Target: beta-hydroxyacyl-ACP dehydratase from Gammaproteobacteria.

Target sequence: MDRDQLHTLLPHQGEALWLDRLIEHDPARIIGLTAWHHLAAFGEEASPCLLFEAAAQLCAAHGALYGADDSIEMALVGKLSHLLLHHEPQRRDGALQVSATQEALSPAGALYAFAVHAEGRLLLDGKLLLVLVHA

Starting minibinder sequence: MKIRLPYLEIFFVDGKRIIILEAAYTDENGKEYTVSLISITDIDEVESLAALVSALQQKAKQELEKLVKKNQ

The two are predicted to dock like this:
């Protein structure tokens, strides 16, 4: 699933969409691509911690793909926690792999553990709680 | 100034979204400076979380710059 298809799945428009492609997904997990240039729009010194935005969009895409309740209007980030930057990146160019695993699901929301890898090395991980908004 | 974000958490309580951010800078002598900032927004003011965090990071950078100048 490329950017054009992702724009039909997610409400993010133009530069607000940090996901470039979905690589694979199933009911339990999802993997996609983002890129350093999305972060660069926030300045040369923007923290790599901001890459949580790509993870949040990835979790929202997973919810849209596997959500069982068609009365759900949107998914909001209700919590970001346990965020850890594992190393300072030497280069900030190219693609990044973003992945998330659903650890819990309820009618009210879904908990994900996410990770961002740069050139196969773990860069950032954390947990995201998505809150489901019903019509 | 190159800053780090050793802490970032987002959650909500009573309809408000709370962002807690700690920023740190280590100078050439190994001295560490830190600031902690909190942003509270109403949940119905939904916008890009990256934009909110980036704005808070920029504010934290400005506060760190003031602390560094104060100690010179």
């Amino acid at each position: 699933m490329d950017r054009d298809q992702l724009h039909t799945l997610l409400p993010h428009q133009g530069e607000a969409l940090w996901l470039d492609r979905l690589i694979e997904h199933d009911p339990a997990r999802i993997i996609g691509l983002t890129a350093w240039h999305h972060l660069a729009a926030f300045g040369e010194e923007a923290s790599p911690c901001l890459l949580f935005e790509a993870a949040a969009q990835l979790c929202a895409a997973h919810g849209a793909l596997y959500g069982a309740d068609d009365s759900i209007e949107m998914a909001l980030v209700g919590k970001l926690s346990h965020l850890l930057l594992h190393h300072e990146p030497q280069r900030r160019d190219g693609a990044l792999q973003v992945s998330a695993t659903q650890e819990a699901l309820s009618p009210a929301g879904a908990l994900y553990a996410f990770a961002v890898h740069a050139e196969g090395r773990l860069l950032l991980d954390g947990k995201l709680l998505l809150v489901l908004v019903h019509a | 100034m190159k800053i780090r974000l050793p802490y970032l958490e987002i959650f909500f309580v009573d309809g408000k979204r709370i962002i807690i951010l700690e920023a740190a800078y280590t100078d050439e002598n190994g001295k560490e400076y830190t600031v902690s900032l909190i942003s509270i927004t109403d949940i119905d003011e939904v916008e890009s979380l990256a934009a909110l965090v980036s704005a808070l990071q920029q504010k934290a950078k400005q506060e760190l710059e003031k602390l560094v100048k104060k100690n010179q």

Every structure and binding outcome described here comes from computation rather than experiment.

## Step 1: M1Y

The M1Y mutation is predicted to leave the binder less able to bind the target. M1, in the loop at the binder's N-terminus, only brushes target E45. With a larger, aromatic tyrosine there, the binder cannot be placed on the target with confidence. So faint an original contact does not explain the loss. The starting design remains the parent.

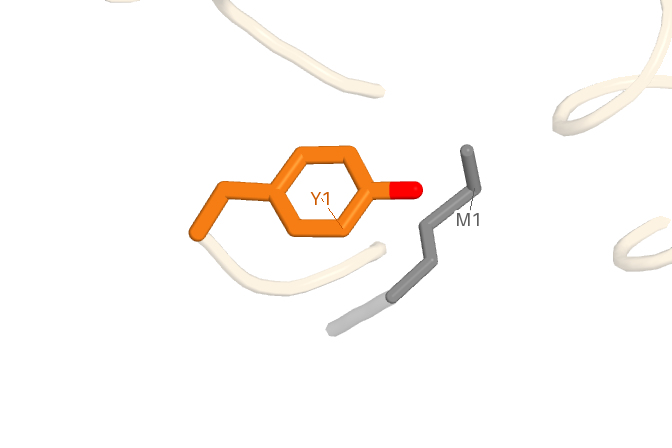
Close-up of M1Y laid onto the parent's pose, with the old side chain in gray, the new one in orange, and no target residue (blue in other close-ups) near enough to be drawn. Dashes in these pictures mark polar contacts in a single prediction; some don't hold up in repeat predictions, and the text doesn't count them.

## Step 2: E9R

Variant E9R behaves in the model as a poorer binder than the parent. E9, on the binder's first strand, makes glancing contact with target K79, L80 and S81. Arginine reverses the charge and puts a positive group close to the positive K79, so repulsion is a likely cause. The mutation is dropped.

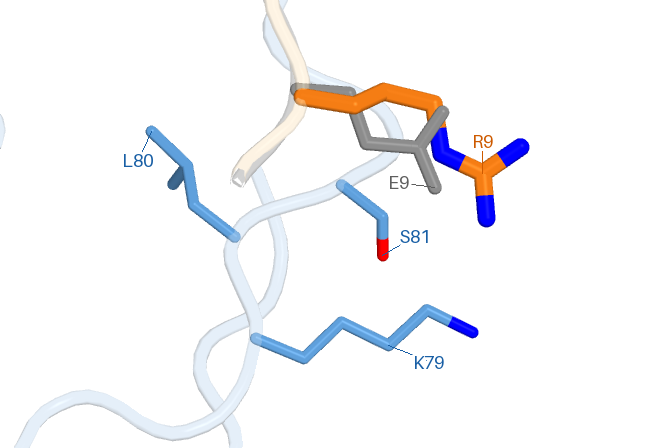
E9R beside target K79, L80 and S81.

## Step 3: F12L

With F12L, the binder is expected to bind much more tightly. F12, on the binder's first strand, forms a backbone-to-backbone hydrogen bond with target G78 and packs against G78 and V131. Leucine keeps both interactions with G78 but gives up V131, and binder F11 stops packing against target K79.

Lost contacts alone do not explain a gain. One possibility is that a smaller, more flexible hydrophobic side chain lets the binder and target strands pair with less strain. The F12L variant becomes the parent.

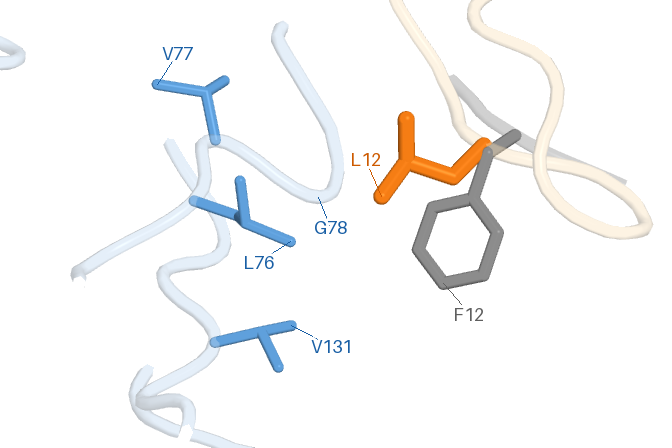
F12L with target L76, V77, G78 and V131.

## Step 4: S48T

When S48T is introduced into the parent, predicted binding is greatly weakened. S48 lies in the loop just before the binder's first helix and grazes target E53. Threonine keeps the hydroxyl and adds only a methyl group, yet the variant has no reliable bound position. The branch at the beta carbon may disturb the turn into the helix, though the contacts do not establish this. S48 stays.

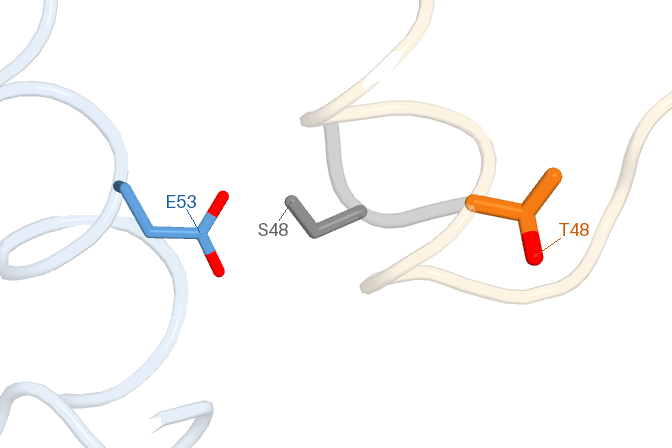
S48T overlaid on the parent's pose, next to target E53.

## Step 5: A51G

The A51G variant is computed to associate with the target about as readily as the parent. In the parent, A51 of the first helix makes only light contact with target F42, and glycine does the same. The alanine methyl group therefore seems to contribute little to the interface. The mutation is not carried forward.

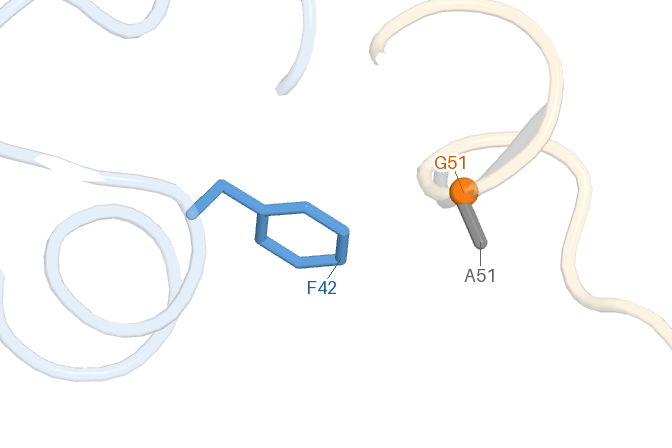
A51G beside target F42.

## Step 6: L49I

The L49I mutation is predicted to leave the binder far less able to bind the target. L49, at the start of the binder's first helix, rests against the hydrophobic target residues F52 and V77. Isoleucine still reaches both, but the hydrogen bond from the backbone of binder A50 to target E53 disappears.

Isoleucine branches closer to the backbone than leucine and is less suited to a helix, so it may shift this end of the helix. The missing bond could be a sign of that shift and need not be the cause of the loss. L49 is kept.

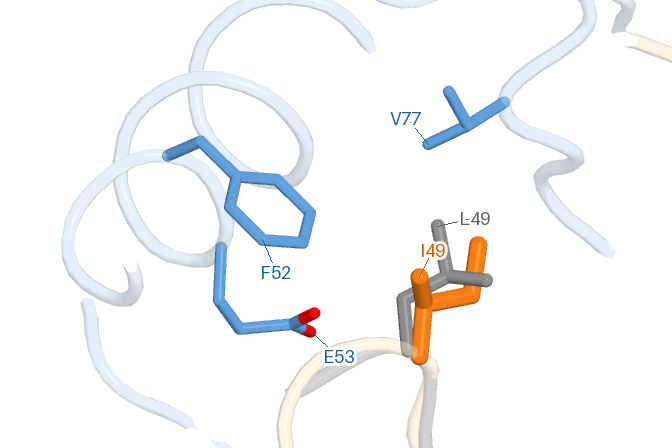
L49I with target F52, E53 and V77.

## Step 7: V53Y

Variant V53Y is modelled as a severely compromised binder. V53, on the binder's first helix, nestles against target L50 and F52. With tyrosine, the model finds no dependable arrangement of the complex. A large ring with a polar tip probably cannot fit the hydrophobic space that valine occupies. The parent is unchanged.

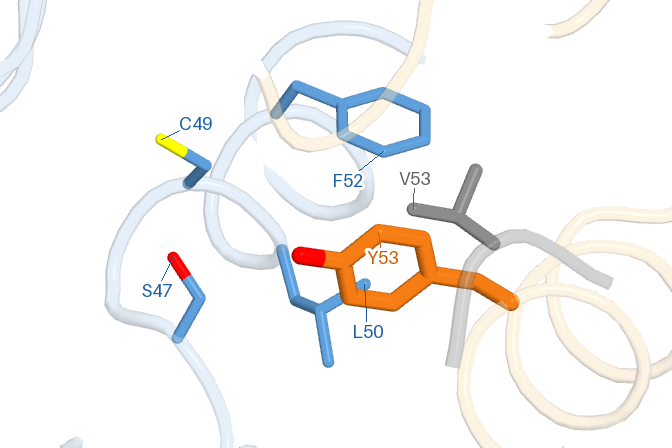
V53Y laid onto the parent's pose, among target S47, C49, L50 and F52.

## Step 8: E9Q

With E9Q, the binder is expected to bind less tightly. In the current parent, E9 of the first strand packs against target S81, whereas glutamine only skims K79, L80 and S81. Glutamine is close to glutamate in shape but carries no charge. Since both neutralizing and reversing the charge do worse, a negative group near target K79 appears useful, even without a modelled salt bridge. E9 stays.

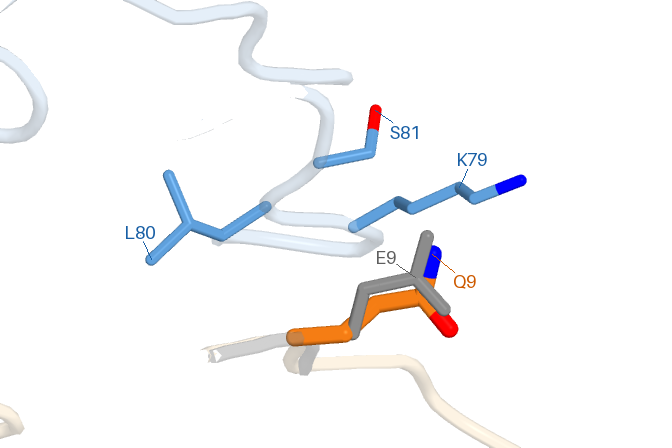
E9Q alongside target K79, L80 and S81.

## Step 9: K61H

When K61H is introduced into the parent, computed binding falls sharply. K61, farther along the binder's first helix, forms a salt bridge with E45 in a target loop. Histidine makes no lasting contact with the target. It is shorter than lysine and mostly uncharged at neutral pH, so it probably lacks both the reach and the charge for this pairing. K61 is retained.

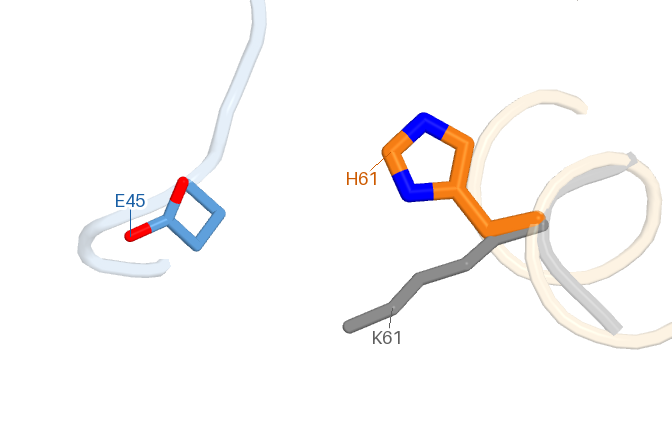
K61H and target E45.

## Step 10: S48V

The S48V variant is predicted to associate with the target far less readily than the parent. The binder's loop serine lightly touches target E53, and replacing it with valine leaves the binder's placement uncertain. Valine lacks the hydroxyl, but threonine retains it and also fares badly. The feature they share is beta branching, which suggests that this loop has little tolerance for bulk near its backbone. The mutation is discarded.

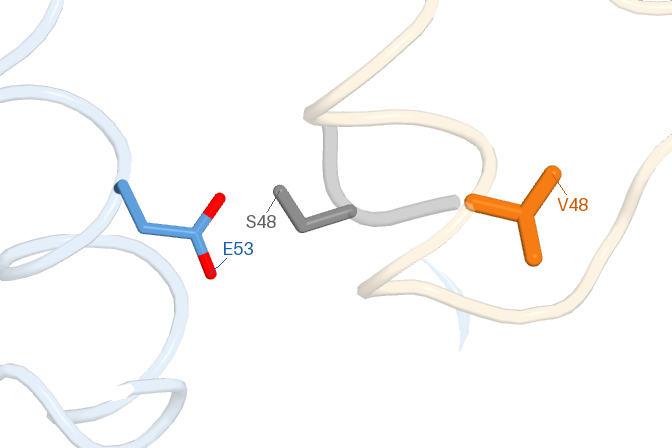
S48V superimposed on the parent's pose, near target E53.

## Step 11: R17E

The R17E mutation is predicted to leave the binder better able to bind the target. R17, on the binder's second strand, has no consistent contact with the target, while glutamate just reaches target V77. The hydrogen bond from the backbone of binder A50 to target E53 is lost here too, so that bond appears dispensable.

A faint touch on valine hardly accounts for the gain. The charge reversal may suit the nearby target strand, which carries K79, or may help the binder's own fold. R17E joins F12L in the new parent.

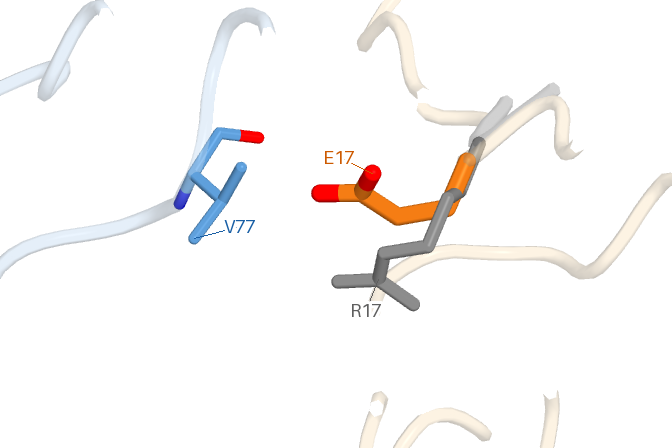
R17E near target V77.

## Step 12: S48T

Variant S48T, now made on the parent carrying R17E, behaves in the model as a much poorer binder. In this parent, loop residue S48 has no persistent target contact at all, yet threonine again leaves the complex without a reliable arrangement. This supports the inference that serine matters for the binder's local shape more than for direct contact. The parent keeps S48.

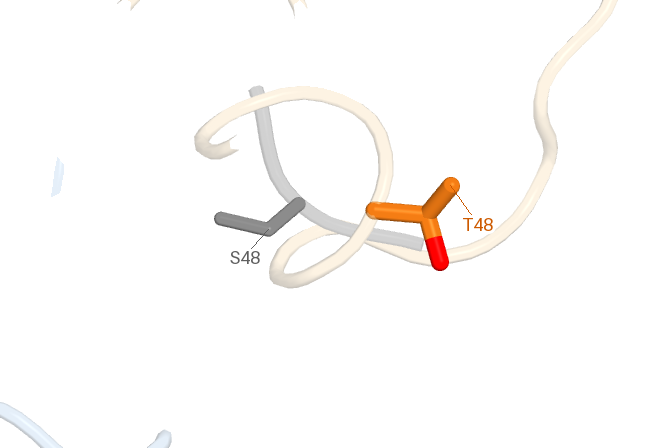
S48T laid onto the parent's pose, with no target residue close enough to be drawn.

## Step 13: F11D

With F11D, the binder is expected to bind far less tightly. F11, on the binder's first strand, has only slight contact with target G78 and K79. Aspartate could in principle pair with that lysine, but the variant cannot be positioned with confidence.

Binder I10 and L12, on either side, both hydrogen-bond to the target's backbone. Aspartate is a poor strand former and may unsettle this stretch, or the ring may be needed for packing within the binder. F11 stays.

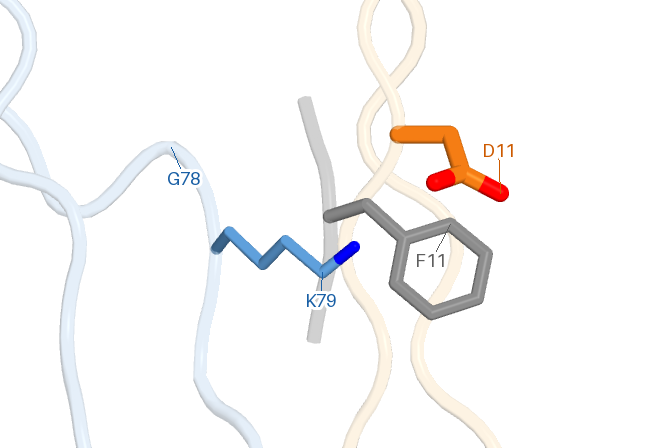
F11D with target G78 and K79.

## Step 14: L12N

When L12N is introduced into the parent, modelled binding is greatly weakened. Like leucine, asparagine at this position of the binder's first strand packs against target G78 and keeps the backbone hydrogen bond to it, so the contacts do not distinguish the two. Asparagine is similar in size but polar, and shielding its amide from water beside a largely nonpolar stretch of the target is probably costly. L12 is kept.

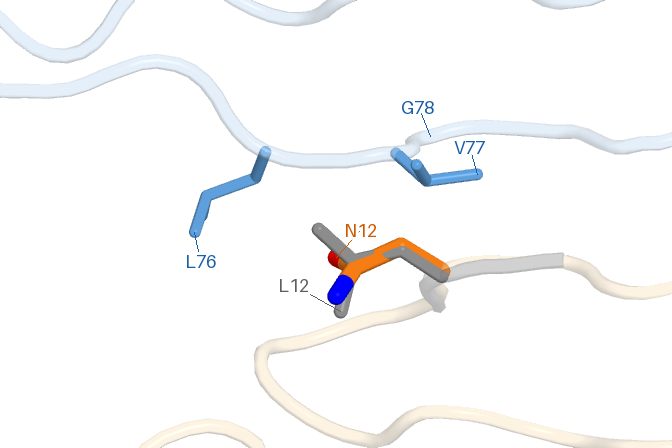
L12N beside target L76, V77 and G78.

## Step 15: V53A

The V53A variant is computed to associate with the target much less readily than the parent. Valine on the binder's first helix packs against target L50 and F52, and with alanine no trustworthy bound arrangement emerges. Alanine probably leaves this hydrophobic space underfilled. Together with V53Y, the result points to a site with a narrow size preference. V53 stays.

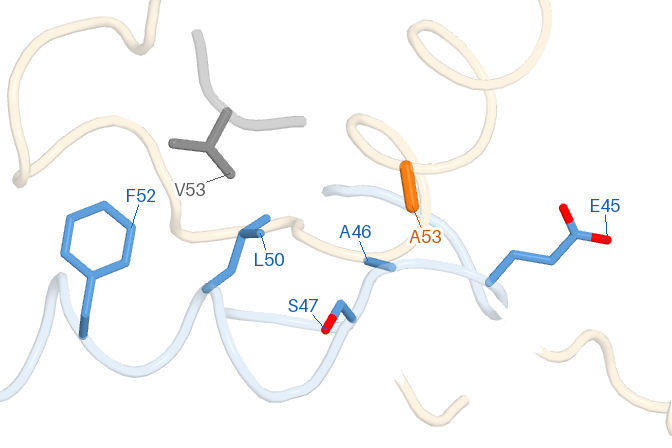
V53A overlaid on the parent's pose, with target E45, A46, S47, L50 and F52.

## Step 16: L8F

The L8F mutation is predicted to leave the binder much less able to bind the target. L8, on the binder's first strand, sits against a hydrophobic cluster of target F52, L80 and L83. Phenylalanine touches the same residues, so the contacts offer no direct explanation. Its larger, rigid ring may fit the cluster less well or strain the adjacent strand pairing. The mutation is not kept.

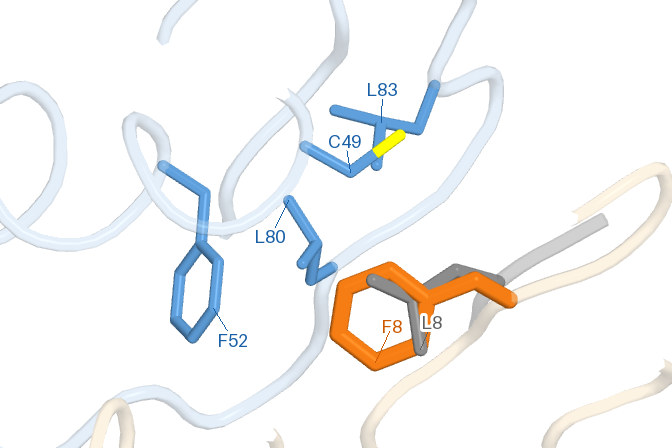
L8F among target C49, F52, L80 and L83.

## The final design

The best design overall is the parent from step 11, which carries F12L and R17E. It is predicted to bind far better than the starting design, and its interface is modelled with confidence.

Final sequence: MKIRLPYLEIFLVDGKEIIILEAAYTDENGKEYTVSLISITDIDEVESLAALVSALQQKAKQELEKLVKKNQ

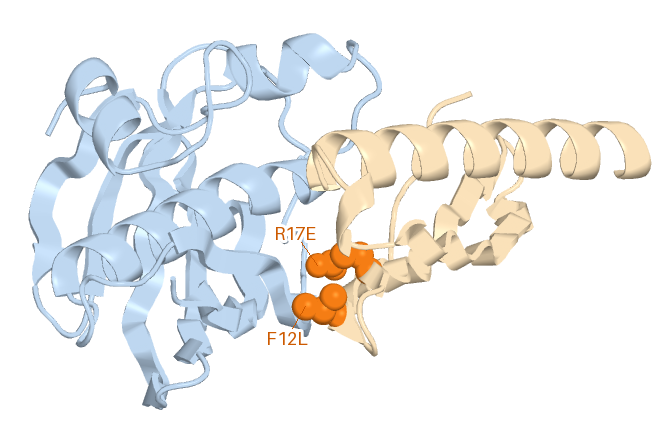
The whole final complex, with the target in pale blue, the binder in pale orange, and the side chains changed by F12L and R17E as orange spheres.

## What this target wants from a binder

The predictions favor a binder that pairs a strand with the target and covers the hydrophobic surface around target F52. Binder I10 and L12 hydrogen-bond to the backbone of target L80 and G78, while binder L8, I10, L49 and V53 all pack against F52. Aliphatic side chains of the right shape do best among those tried: leucine at binder positions 8, 12 and 49, and valine at 53.

Around this core, binder A50 and S54 rest on target F42, binder L5 on target S47 and C49, and binder I43 on target L76. Binder Q57 hydrogen-bonds to the backbone of target E45 and S47. These binder positions, like I10, are untested by mutation.

For charge, the predictions favor lysine at binder position 61 to reach target E45, glutamate at 9 near target K79, and glutamate over arginine at 17. They also favor keeping binder M1, F11 and S48 despite their minimal contact with the target, whereas position 51 accepts alanine or glycine.

The changes to avoid in the binder are aromatic rings at 8, 12 and 53, a side chain as small as alanine at 53, beta branching at 48 and 49, and polar replacements such as aspartate at 11 or asparagine at 12.